Side-chain edits in a minibinder against a Nudix hydrolase domain

The binder covers a patch of β-strands and neighboring loops on a Nudix hydrolase domain-containing protein from the Terrabacteria group. This surface mixes aromatic and other hydrophobic side chains with charged groups and accessible backbone.

Target sequence: MTVKEIRVISICVFRHDDSILVFHGFDSVKGTPFYRPLGGAVEFGETTREAIEREIREELGLEADDLKLLGTLENIFLYEGEPGHEIVFVYDGRFKDDSVYRMESLTVCEDNGVTMKATWRNLDSFDDYHRLVPEELMSLLRDNG

Starting binder, 77 residues: RTLAEEVQELARLDAAERARRSRELVRRILDAGEVNDPFVFLNWLFQQVEEVPESPEKTAAFVSVVDALKAEFARRQ

The binder's third helix lies across target strand residues including Phe23, His24 and Met116, while its fourth reaches target Phe26, Ser28 and Glu80. All structures and binding effects here are computed, not measured. Each variant is made from, and compared with, the baseline, meaning the best design so far. Edits always refer to binder residues.

1. With p.Phe62Ile, is binding to the target tightened or loosened? Prediction: Greatly loosened, by the look of it. Binder Phe62, on the fourth helix, rests against target Phe26. Removing this aromatic pairing may matter in this background, but the variant cannot be placed reliably on the target, so its contacts are unknown.

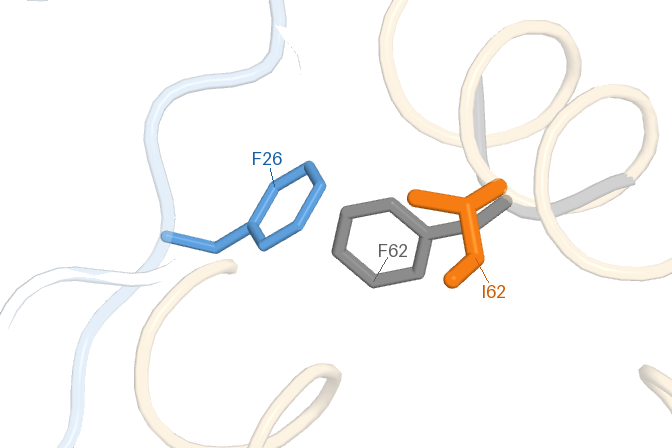
Edit p.Phe62Ile is overlaid on the earlier pose near target Phe26, with the old side chain gray, the new one orange and the target blue. Only one of the repeated predictions is pictured each time, with dashes for its possible hydrogen bonds; some don't hold up in repeat predictions, and the text doesn't count them.

2. What consequence does p.Leu42Ile have for binding? Prediction: Binding becomes stronger, and the edit joins the baseline. At this third-helix position, both leucine and isoleucine lie against target Glu80. Branching nearer the backbone may fit better, though the unchanged contact does not explain the gain.

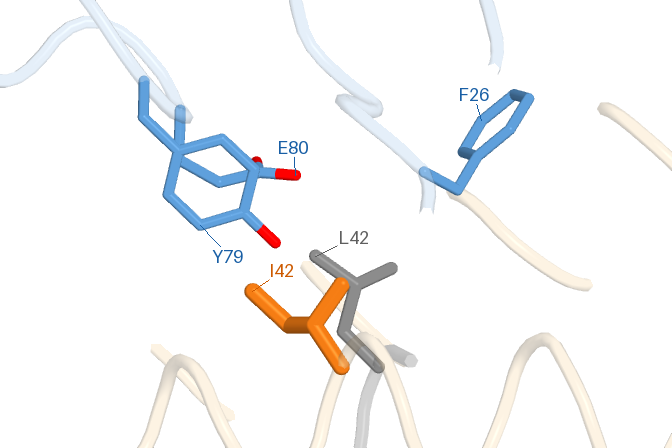
Edit p.Leu42Ile appears with target Phe26, Tyr79 and Glu80.

3. If p.Asn43Met were made, would you call the result a stronger or weaker binder? Prediction: Much weaker. Binder Asn43, on the third helix, hydrogen-bonds to target Tyr79 and the backbone of target Phe26. Methionine touches target Phe23 and Met116 but makes neither bond, suggesting that hydrophobic contact cannot replace the amide.

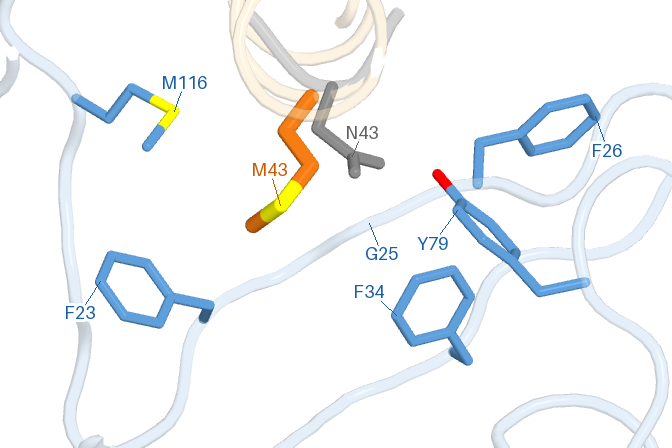
Edit p.Asn43Met is shown among target Phe23, Phe26, Tyr79 and Met116.

4. Would the p.Val26Ala variant outcompete the baseline for the target? Prediction: Yes, plausibly by a wide margin, and it becomes the baseline. Neither side chain at this second-helix position touches the target consistently. Elsewhere, binder Phe46 gains contact with target Pro33, and binder Gln47 and Glu50 with target His24, while binder Lys70 loses its packing against target Glu80. The effect is presumably indirect, perhaps through how the helices settle together.

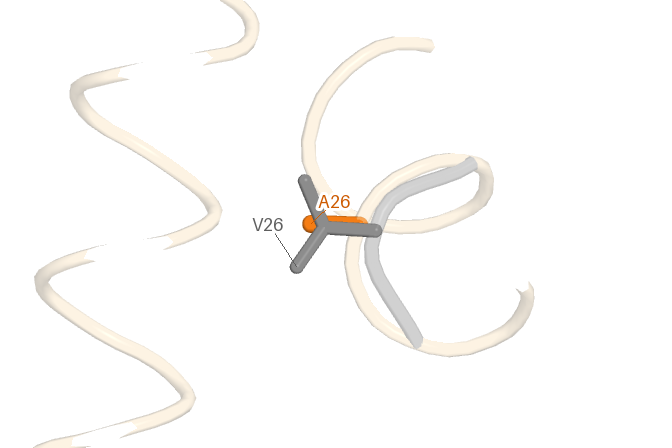
Edit p.Val26Ala is shown with the old binder overlaid on the new pose and no target residue near enough to draw.

5. After p.Phe46Met, does the binder attach to the target better than before? Prediction: No, it attaches far less well. Binder Phe46, on the third helix, covers target His24, Gly25, Phe26 and Pro33, of which methionine retains only His24 and Phe26. A flat ring probably fills the space over glycine better than a flexible chain does.

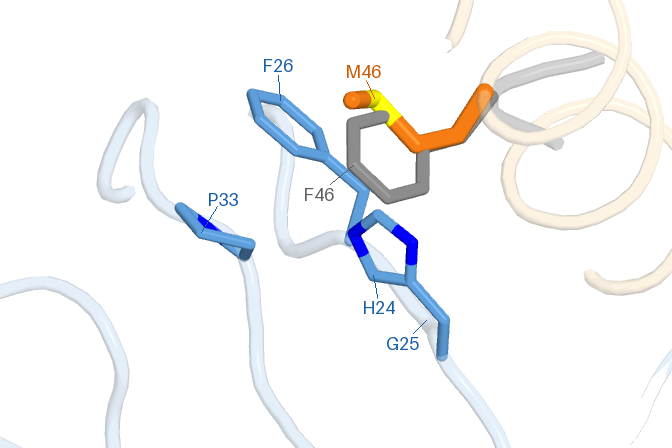
Edit p.Phe46Met faces target His24, Gly25, Phe26 and Pro33.

6. How is binding affected by p.Asn43Tyr/p.Glu50Tyr/p.Phe62Val? Prediction: Very negatively. Binder Tyr43 packs broadly but gives up the hydrogen bonds to target Phe26 and Tyr79. In the binder's loop, Tyr50 keeps glutamate's bond to target His24 and adds one to target Arg121, while binder Val62 still meets target Phe26. The lost asparagine bonds are a likely cause, although the edits are not separated.

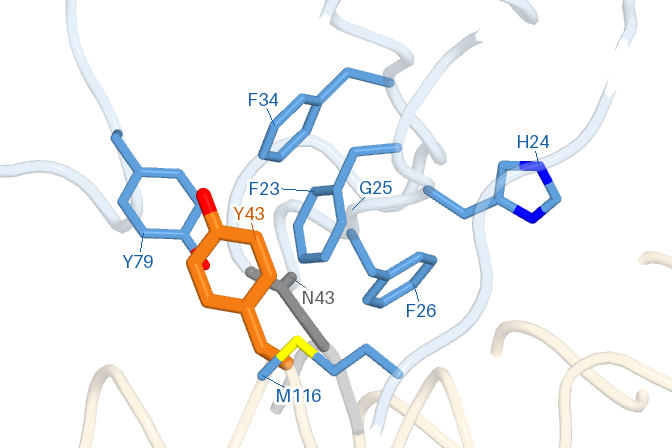
Edit p.Asn43Tyr appears with target Phe23, Gly25, Phe34, Tyr79 and Met116.

7. With p.Glu50Leu/p.Phe62Lys/p.Val66Gln, is binding tightened or loosened? Prediction: Sharply loosened, it seems. In the baseline, these positions meet target His24, Phe26 and Ser28, respectively. Leucine cannot make glutamate's side-chain hydrogen bond, and the other edits put polar groups at hydrophobic positions. No dependable bound arrangement emerges, so the cause remains uncertain.

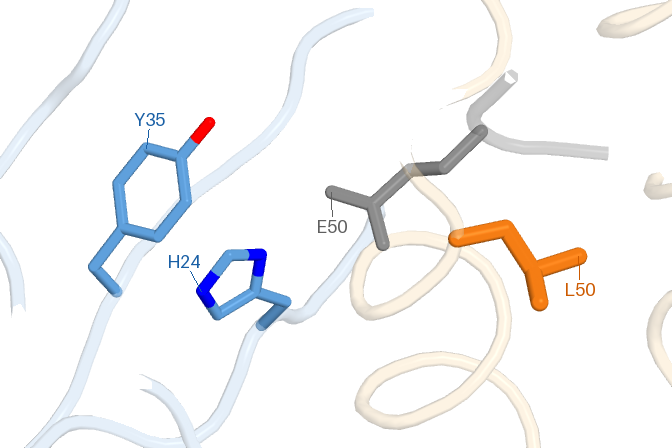
Edit p.Glu50Leu is drawn with target His24 and Tyr35.

8. What consequence does p.Ile42His have for binding? Prediction: Binding becomes much weaker. Histidine keeps isoleucine's contact with target Glu80 and adds a hydrogen bond to target Tyr79. Despite further gains nearby, binder Phe39 leaves target Glu80, binder Asn43 leaves target Gly25, and binder Glu54 loses its bond to target His130. The ring may unsettle the wider interface.

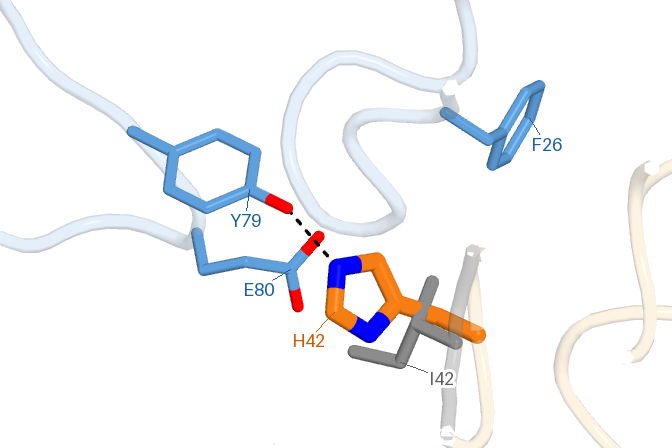
Edit p.Ile42His sits near target Phe26, Tyr79 and Glu80.

9. If p.Phe46Met/p.Glu54Trp/p.Lys70Arg were made, would the binder be stronger or weaker? Prediction: Far weaker. Binder Met46 loses target Pro33, and binder Trp54 trades the bond to target His130 for packing against target Phe26 and Pro33. Binder Arg70 preserves the salt bridge to target Glu80 and bonds to target Ser28. The whole binder shifts, making blame hard to assign, though p.Phe46Met is already costly alone.

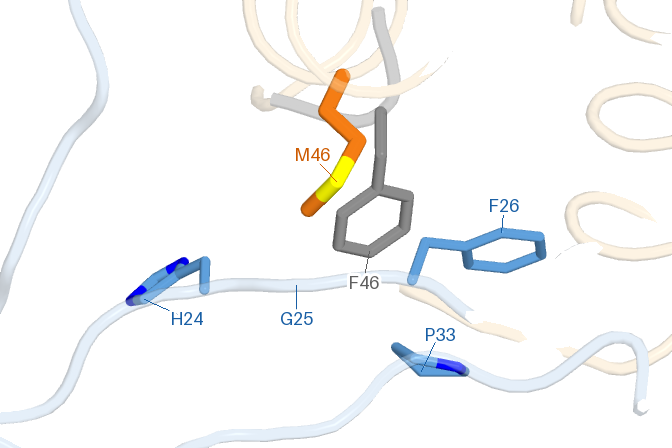
Edit p.Phe46Met is shown beside target His24, Gly25, Phe26 and Pro33.

10. Would the p.Asn43Phe variant outcompete the baseline? Prediction: No, plausibly it would lose heavily. Phenylalanine nestles against target Phe23, Gly25, Phe34 and Met116, but its ring cannot reproduce asparagine's hydrogen bonds to target Phe26 and Tyr79. As with methionine and tyrosine, extra bulk seems a poor exchange for those bonds.

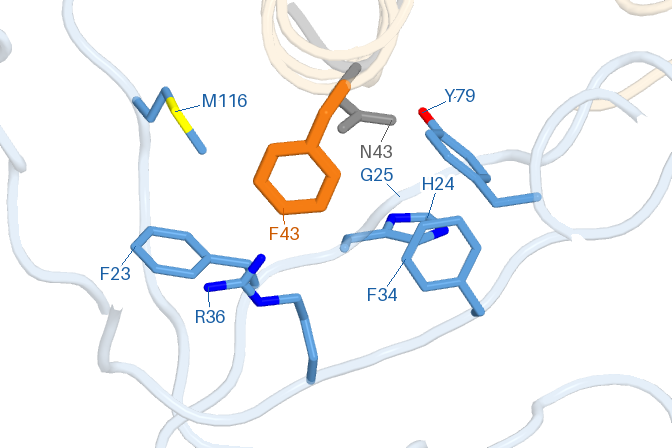
Edit p.Asn43Phe lies among target Phe23, Gly25, Phe34, Tyr79 and Met116.

11. After p.Thr59Asp, does the binder attach better? Prediction: No, about as before, and the baseline stands. On the fourth helix, threonine touches target Gly31, whereas aspartate touches and hydrogen-bonds to target Tyr129. Other contacts form along that helix, but binder Phe46 loses target His24, so gains and losses may cancel.

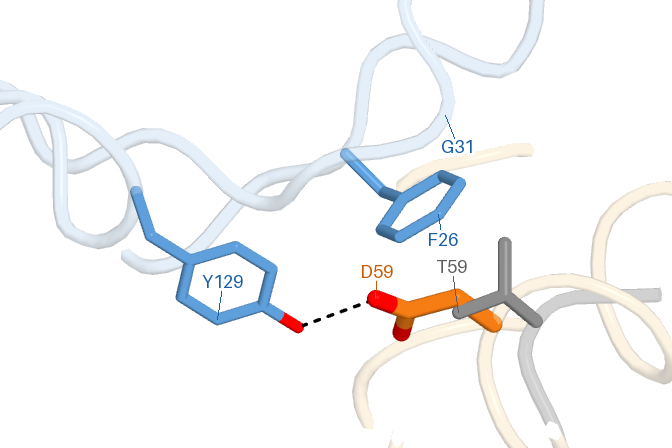
Edit p.Thr59Asp appears with target Phe26, Gly31 and Tyr129.

12. How is binding affected by p.Glu54Asp? Prediction: Negatively. From its loop, binder Glu54 leans on target His130 and hydrogen-bonds to it, while aspartate makes no lasting target contact. The charge is the same, so the shorter reach is the probable cause.

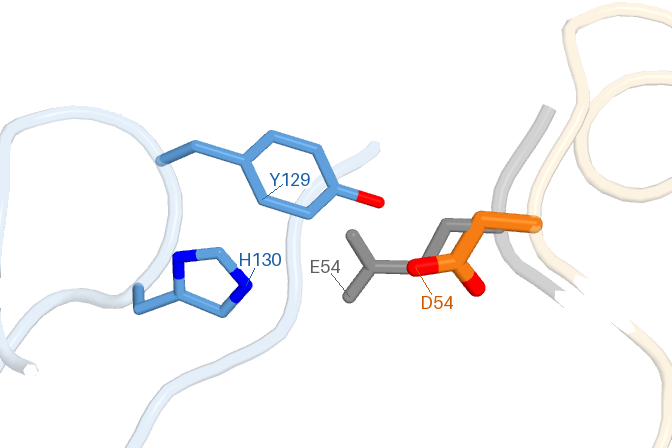
Edit p.Glu54Asp is drawn with target Tyr129 and His130.

13. With p.Ile42Asn/p.Leu45Phe/p.Phe62Ile, is binding tightened or loosened? Prediction: Tightened, by the look of it, and all three edits enter the baseline. Binder Asn42 still lies against target Glu80 and adds hydrogen bonds to the target's Glu80, Tyr79 and Phe26 backbone. Binder position 45 has no persistent target contact before or after. Binder Ile62 retains the contact with target Phe26, although the same edit fares badly in variant 1. The new bonds may drive the gain, but no edit can be credited alone.

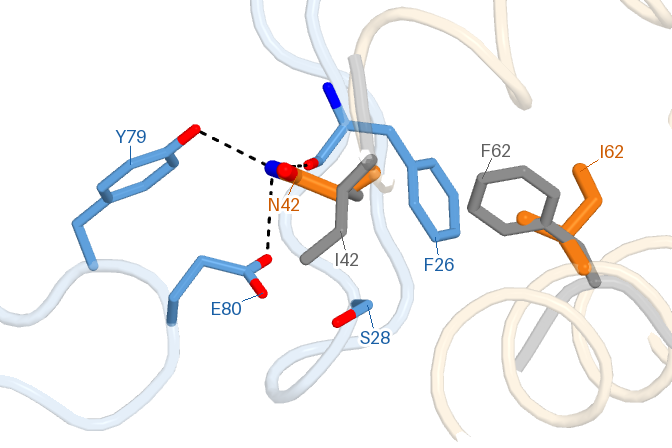
Edits p.Ile42Asn/p.Phe62Ile appear with target Phe26, Ser28, Tyr79 and Glu80.

14. What consequence does p.Asn42Lys/p.Trp44Tyr/p.Gln47Val have for binding? Prediction: Binding becomes weaker. Binder Lys42 keeps the bonds to target Phe26 and Tyr79 and forms a salt bridge with target Glu80. Further along the third helix, Trp44 covers target Val114 and Met116, whereas tyrosine only grazes target Thr115 and Met116. Binder Val47 touches target Lys117 but lacks glutamine's bonds to the target backbone at His24 and Lys117. These losses plausibly outweigh the salt bridge.

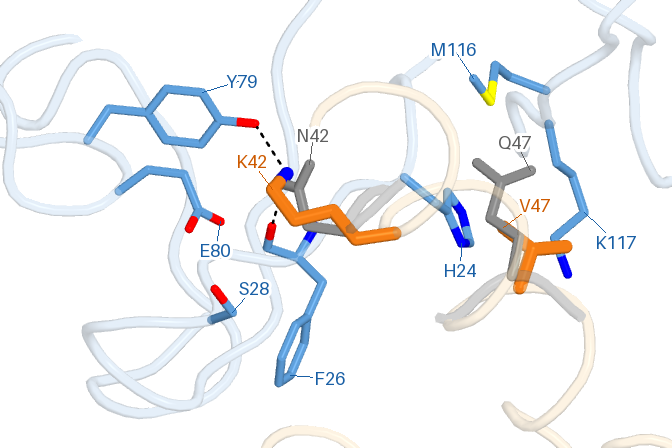
Edits p.Asn42Lys/p.Gln47Val are shown with target His24, Phe26, Tyr79, Glu80 and Lys117.

15. If p.Trp44Phe were made, would you expect a stronger or weaker binder? Prediction: Much weaker. Phenylalanine keeps target Val114 but loses target Met116, and binder Asn42 no longer bonds to target Phe26 or Tyr79. Tryptophan's larger ring system may help seat the helix so that those neighboring bonds can form.

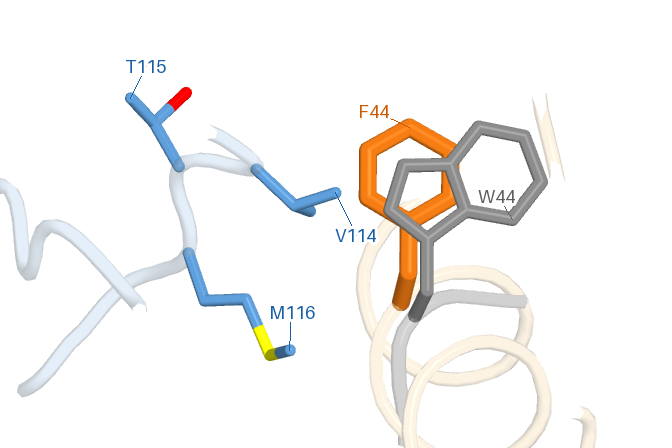
Edit p.Trp44Phe faces target Val114, Thr115 and Met116.

16. Would the p.Phe46Met/p.Gln47Trp/p.Glu50Thr variant outcompete the baseline? Prediction: No, it would plausibly fall far behind. All three original side chains touch target His24, so the edits replace an aromatic contact and hydrogen-bonding groups around the same spot. The variant's placement is too uncertain to show which change matters most.

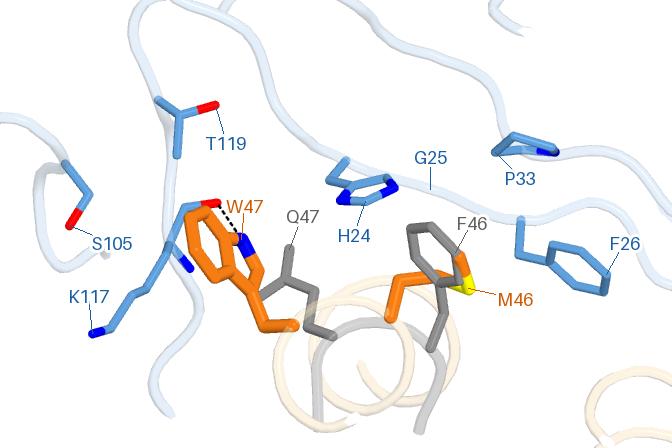
Edits p.Phe46Met/p.Gln47Trp are drawn with target His24, Phe26, Pro33 and Lys117.

17. After p.Val40Ala, does the binder attach better than before? Prediction: No, about the same, so valine stays. Binder Val40, in a loop, rests on target Met116, while alanine only brushes target Asn112, Val114 and Met116. Binder Asn43 picks up contact with that methionine as binder Trp44 loses it, which may compensate.

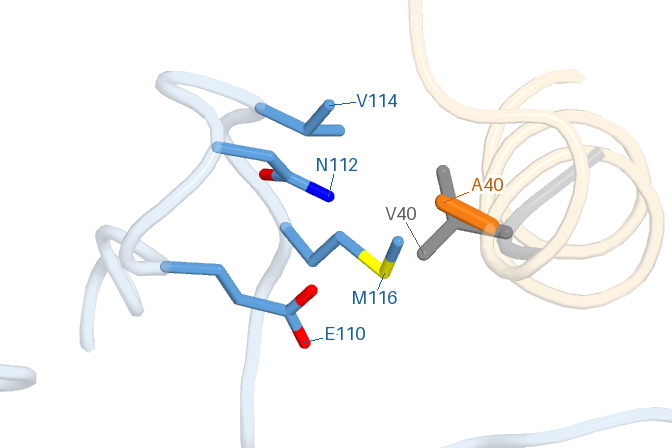
Edit p.Val40Ala sits near target Glu110, Asn112, Val114 and Met116.

18. How is binding affected by p.Ile62Gln? Prediction: Negatively. Glutamine, like isoleucine, touches target Phe26, but binder Asn42 loses its bond to target Tyr79 and binder Val66 parts from target Ser28. A polar amide is probably a poorer partner for the target's hydrophobic ring.

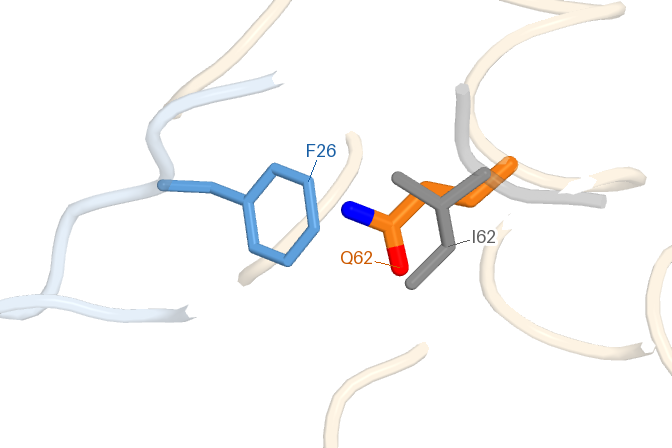
Edit p.Ile62Gln is shown beside target Phe26.

The best design overall is variant 13, which carries p.Val26Ala/p.Leu42Asn/p.Leu45Phe/p.Phe62Ile relative to the start and is predicted to bind far better than the starting binder.

Final binder: RTLAEEVQELARLDAAERARRSRELARRILDAGEVNDPFVFNNWFFQQVEEVPESPEKTAAIVSVVDALKAEFARRQ

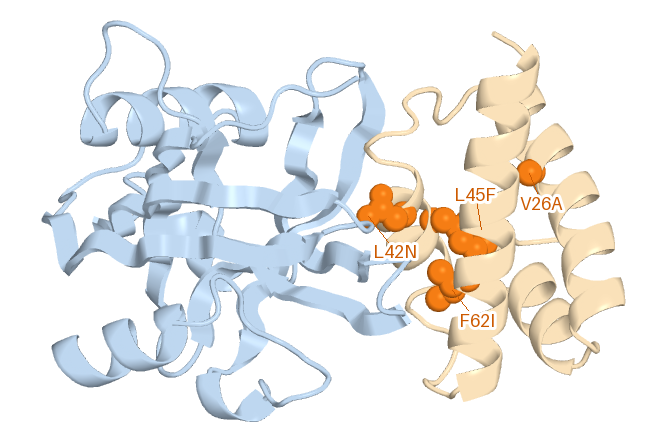
The final complex shows the target in pale blue and the binder in pale orange, with side chains that differ from the start as orange spheres.

The predictions favor an interface built around the binder's third helix. Its small amide Asn43 bonds to target Tyr79 and the Phe26 backbone, its large aromatic Trp44 covers target Val114 and Met116, and its flat Phe46 lies over target Gly25 and Pro33. Binder Asn42 and Gln47 add amide bonds to the target backbone, though their value is seen only in combined edits. Around this core, the favored binder has alanine at 26, glutamate's reach at 54, and a hydrophobic residue at 62, where isoleucine's success depends on the surrounding sequence. It also retains Glu50 against target His24 and Lys70 against target Glu80, neither tested alone, while binder positions 40 and 59 tolerate the edits tried. The predictions disfavor bulky replacements at binder position 43, a smaller ring at 44, methionine at 46, histidine at 42 and polar side chains at 62.